A histidine in a loop just past the end of a helix was the landmark of this site on the cellobiose-specific IIA component of an Enterococcus PTS system. The binder was a nanobody, numbered here sequentially along its chain. All structures and outcomes came from computation, and none was measured.

Target: MENKLVEEDWIIGLILQGGSARSLAMQAIDQASIGQYQQSEALMSQAHEALSIAHDYHSLLTHETIEEAVLPTPLLLMHGQDHLMSAITTIDMADRMILLYRRLDKGGI

Starting nanobody: QVQLVESGGGLVQAGGSLRLSCAASGFTLPIHLEAWYRQAPGKEREWVAAINDRLGITKYADSVKGRFTISRDNAKNTVYLQMNSLKPEDTAVYYCYVDSWGDYWGQGTQVTVSA

That histidine was the target's H63. Each trial was compared with the parent sequence, meaning the best design up to then.

Trial 1 combined L55R and D103N. The binder's L55, in CDR2, lay against target D56 and Y57, while D103 in CDR3 grazed H63. Were the binder to take on both, the predicted result would be a loss of binding. No reliable pose emerged. Arginine may have suited the aromatic surface less than leucine, but neither mutation was tested alone.

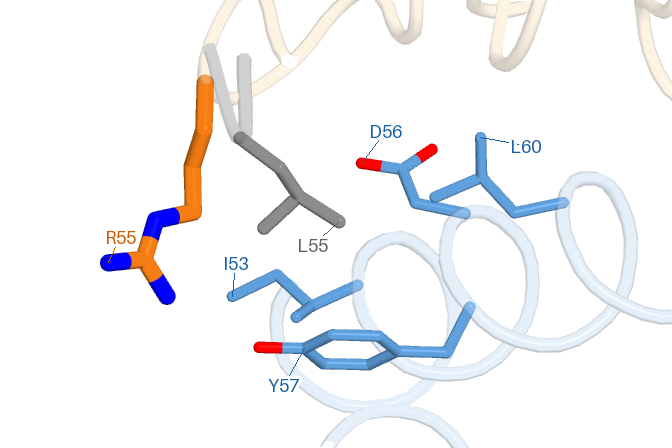
L55R laid onto the parent's pose near target D56, Y57 and L60, with the old side chain gray, the new one orange and target residues blue. Each close-up shows one of several predicted models, with close polar atoms joined by dashes; only those that persist from model to model count as bonds in the text.

Trial 2 paired L33T with N52T. L33, in CDR1, rested on target S59, L60 and H63, and N52, in CDR2, hydrogen-bonded to target D56 and touched L60. With both threonines, the complex was expected to be less stable. The pose became uncertain, and the blame could not be divided.

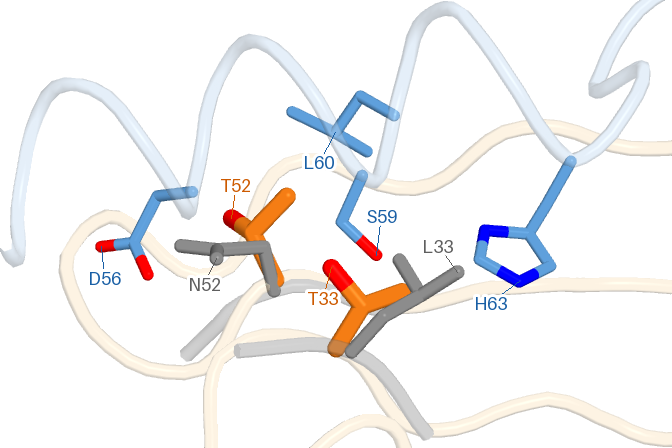
L33T and N52T laid onto the parent's pose near target D56, S59, L60 and H63.

Trial 3 was H32R. This CDR1 histidine hydrogen-bonded to the target's S52 backbone, H55 and D56. The mutation seemed to hurt predicted binding. No dependable placement was found, perhaps because a long arginine could not reproduce the compact ring's bonding geometry.

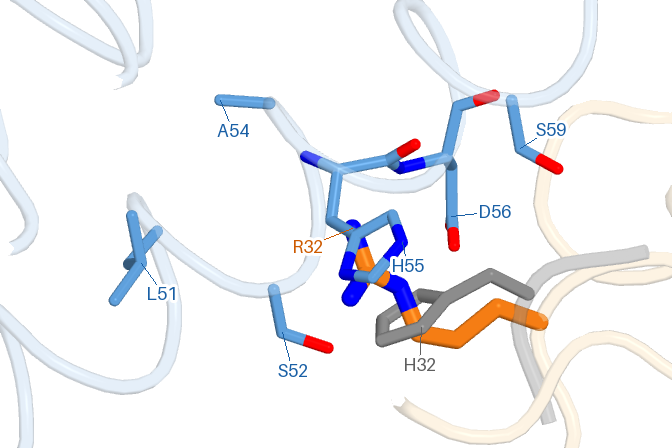
H32R laid onto the parent's pose near target S52, H55 and D56.

Trial 4 made R54H in CDR2, where the arginine formed salt bridges with target E49 and D56 and hydrogen-bonded to S52. With histidine there, the prediction was a loss of binding. The pose was unresolved. Shorter and mostly neutral, histidine probably could not span the acidic residues.

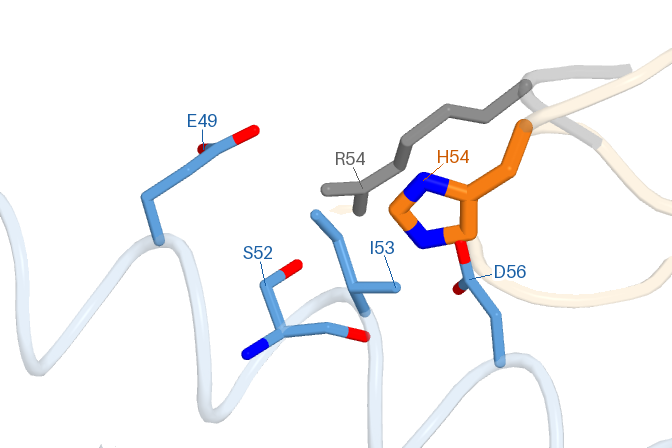
R54H laid onto the parent's pose near target E49, S52, I53 and D56.

Trial 5 was K59G, removing a CDR2 lysine that paired with target E7 and leaned on W10. The modelled complex was about as stable as before, and the parent sequence stayed. Glycine made no lasting contact, but the binder's Y37 reached target H63 and its W47 reached E67, possibly compensating.

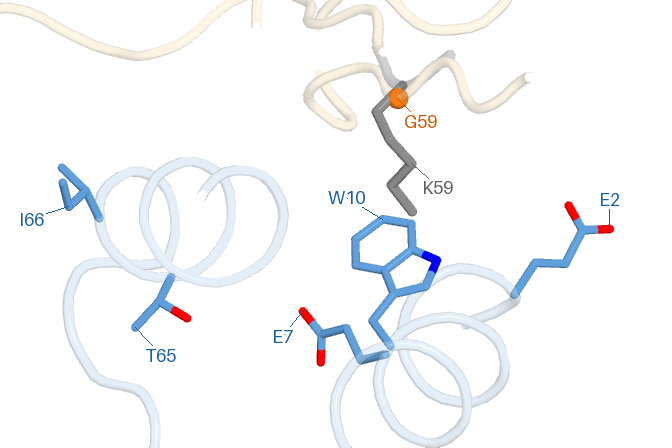
K59G near target E7, W10 and T65.

Trial 6 was T58V, at a CDR2 residue that only brushed target E2. It seemed to help predicted binding and was carried forward. Valine had no persistent target contact, but neighboring K59 gained a salt bridge to target E64. The benefit may have been indirect, since valine favors the local strand conformation.

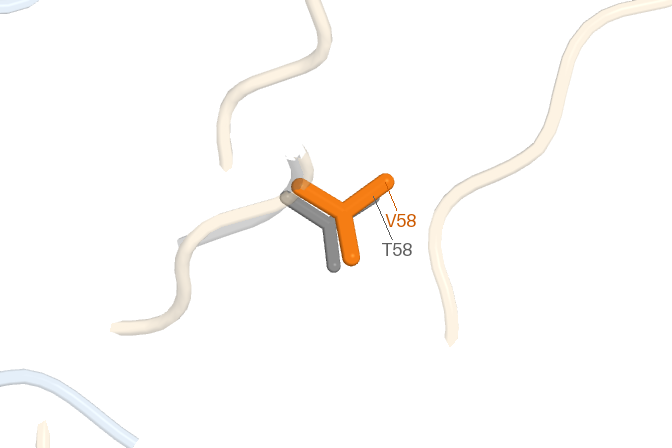
T58V, with no target residue close enough to draw.

Trial 7 combined I57K and D99Y. The binder's I57, in CDR2, covered target W10 and L60, and D99, in CDR3, hydrogen-bonded to target H55 and S59. Were the binder to adopt both, a large loss of binding would be expected. No convincing pose remained. Charge on a greasy patch or a bulky ring at a polar contact could each have been responsible.

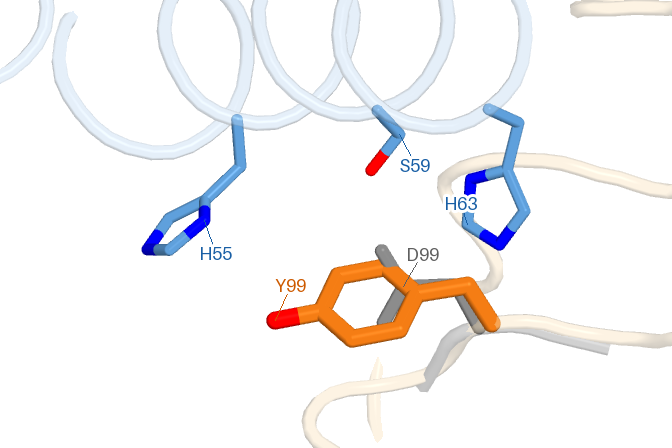
D99Y near target H55, S59 and H63.

Trial 8 made L29S, at a CDR1 position with no regular target contact. The complex was predicted to be about as stable as before, so leucine stayed. Serine did not engage the target either, which likely explained the indifference.

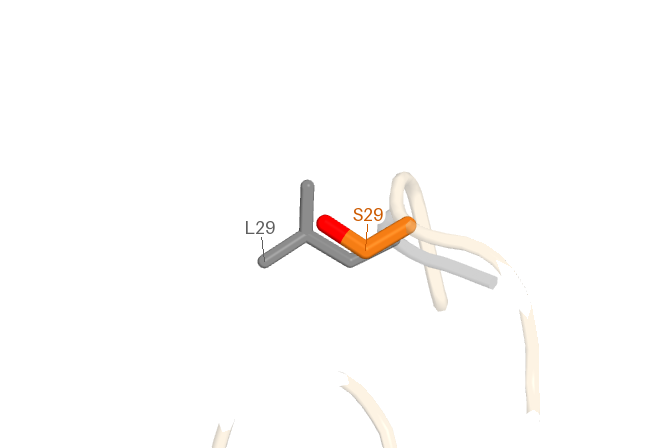
L29S, with no target residue close enough to draw.

Trial 9 paired P30T with D103E. P30, in CDR1, skimmed target S52, and D103 by then had no consistent contact. Together they seemed to help predicted binding, and both entered the parent sequence. T30 still only skimmed S52, E103 stayed clear, and the binder's D99 lost its packing on target H55. The contacts did not explain the gain, and neither mutation could be credited alone.

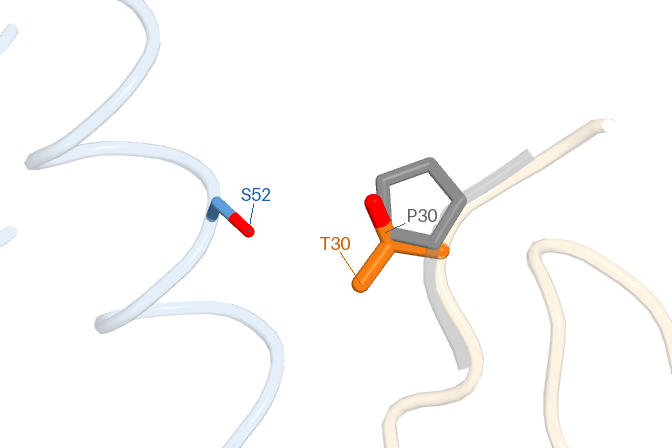
P30T beside target S52.

Trial 10 was I57L, at the isoleucine lying on target W10 and L60. With leucine in its place, weaker binding was predicted. Leucine touched the same residues, but the binder's R54 lost its salt bridge to target E49 and A50 left H63, despite added packing by Y97 and D99. The different branching may have shifted CDR2.

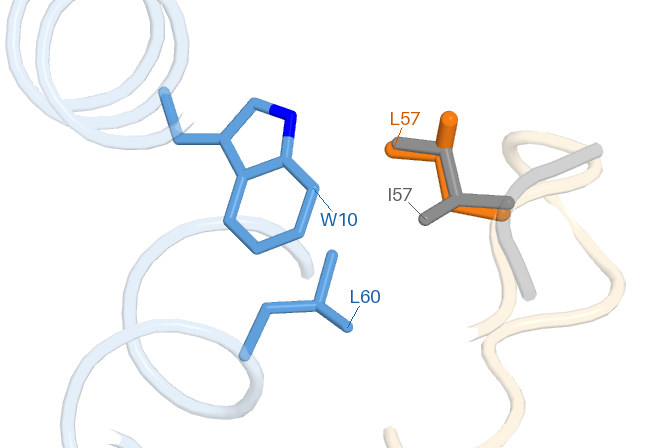
I57L against target W10 and L60.

Trial 11 made E34D, at a CDR1 residue without a sustained target contact. The modelled complex was less stable. Aspartate also stayed off the target, while the binder's D99 lost its hydrogen bond to target H55 and its Y37 and W47 picked up E67 and E68. Shortening the side chain may have disturbed how the nanobody sat.

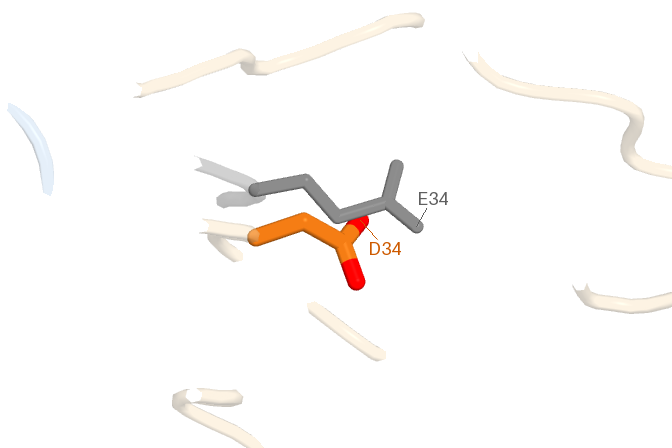
E34D, with no target residue close enough to draw.

Trial 12 was L33Y, at the leucine resting on target S59, L60 and H63. It seemed to hurt predicted binding. Tyrosine kept those partners and the binder's Y97 gained a hold on H63, but W47 and A50 came off H63, and D99 lost its bond to target H55. The ring probably crowded the interface.

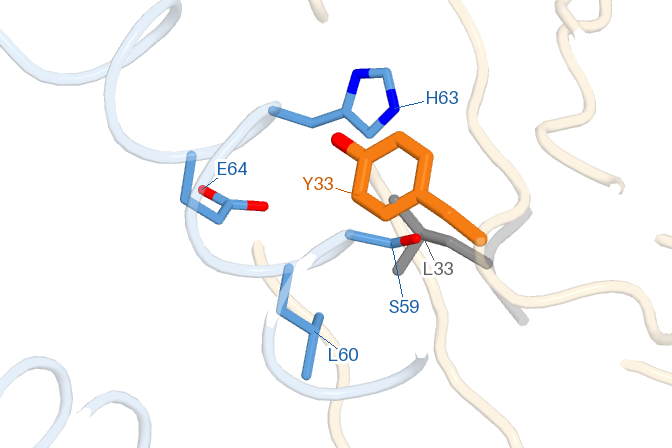
L33Y near target S59, L60, H63 and E64.

Trial 13 combined L33I with R54H, changing that same leucine and the arginine bridging target E49 and D56. Were the binder to carry both, the predicted loss of binding would be large. No trustworthy pose was obtained. R54H had already hurt an earlier parent by itself, so isoleucine's share was unclear.

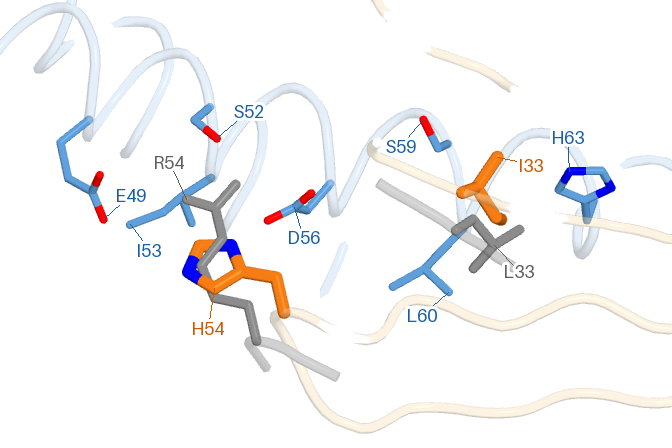
R54H and L33I near target E49, S52, D56, S59, L60 and H63.

Trial 14 was L33G, removing the side chain that met target S59, L60 and H63. The complex was predicted to be far more stable, and this became the parent sequence. Glycine hardly reached S59, but the binder's A35 and Y37 now pressed against H63, with Y37 also hydrogen-bonding to it. K59 gave up its salt bridge to target E64. Leucine had probably been a spacer keeping H63 from settling against the nanobody, which would also fit the result with tyrosine.

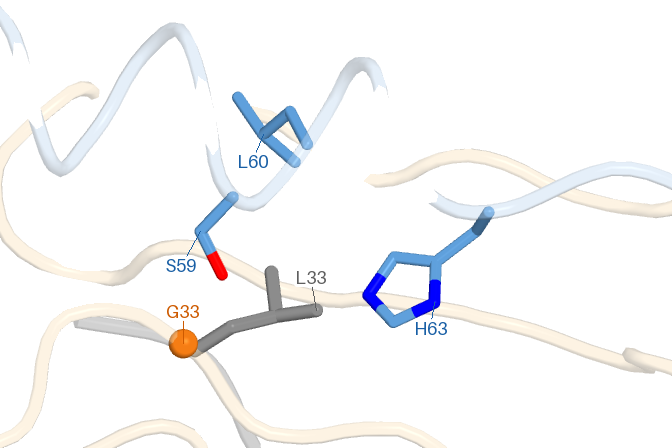
L33G near target S59, L60 and H63.

Trial 15 paired A50Y with L55I in CDR2. A50 touched target H63, and L55 lay on target D56 and Y57. The pair seemed to hurt predicted binding badly. Y50 hydrogen-bonded to target S59 and the L60 backbone, and I55 added contact with L60. However, the binder's H32 lost its bond to target H55, A35 left H63, and E46 left I66. Tyrosine may have refilled the space around H63, though its effect was not isolated.

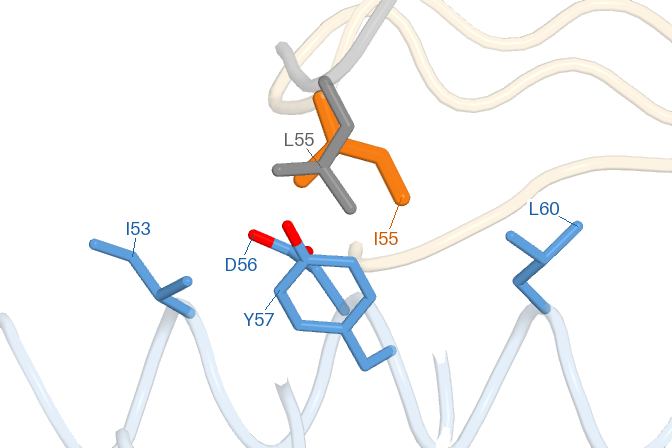
L55I near target I53, D56, Y57 and L60.

Trial 16 was N52M, at the asparagine now simply nestled against target D56 and L60. With methionine there, a large loss of binding was predicted. The pose could not be settled. A longer, nonpolar side chain probably fitted poorly beside the aspartate.

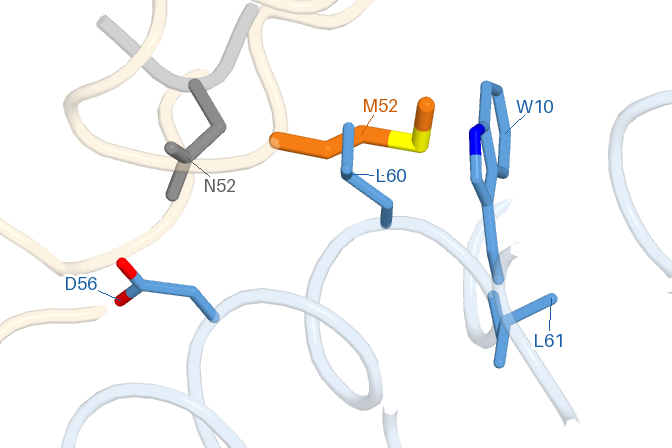
N52M laid onto the parent's pose near target W10, D56, L60 and L61.

The best design overall came from trial 14 and carried P30T, L33G, T58V and D103E. It was predicted to bind far better than the start, with moderate confidence in the modelled interface.

Final nanobody: QVQLVESGGGLVQAGGSLRLSCAASGFTLTIHGEAWYRQAPGKEREWVAAINDRLGIVKYADSVKGRFTISRDNAKNTVYLQMNSLKPEDTAVYYCYVDSWGEYWGQGTQVTVSA

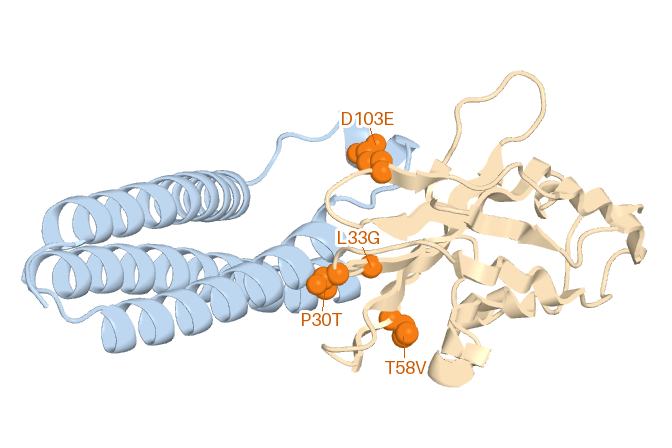
The final complex, with the target pale blue, the binder pale orange and side chains that differ from the start as orange spheres.

For this target, the predictions favored room around H63: glycine at binder position 33 and small A35 and A50, with Y37, W47 and Y97 supplying aromatic contacts. Along the target's helix, they favored R54 for the acidic E49 and D56, a compact N52 beside D56, and the hydrogen-bonding H32 and D99 around H55. The binder's I57 covered target W10 and L60, L55 covered Y57, and W101 covered L51, H55 and I88, although W101 was never varied.

Away from direct contact, the predictions preferred E34, V58 and the T30/E103 pair, and tolerated substitutions at 29 and 59. They argued against bulk at 33 or 52, arginine at 32, histidine at 54, and even leucine at 57. Extra contacts from a larger side chain were no guarantee of better predicted binding, and the biggest gain came from taking one away.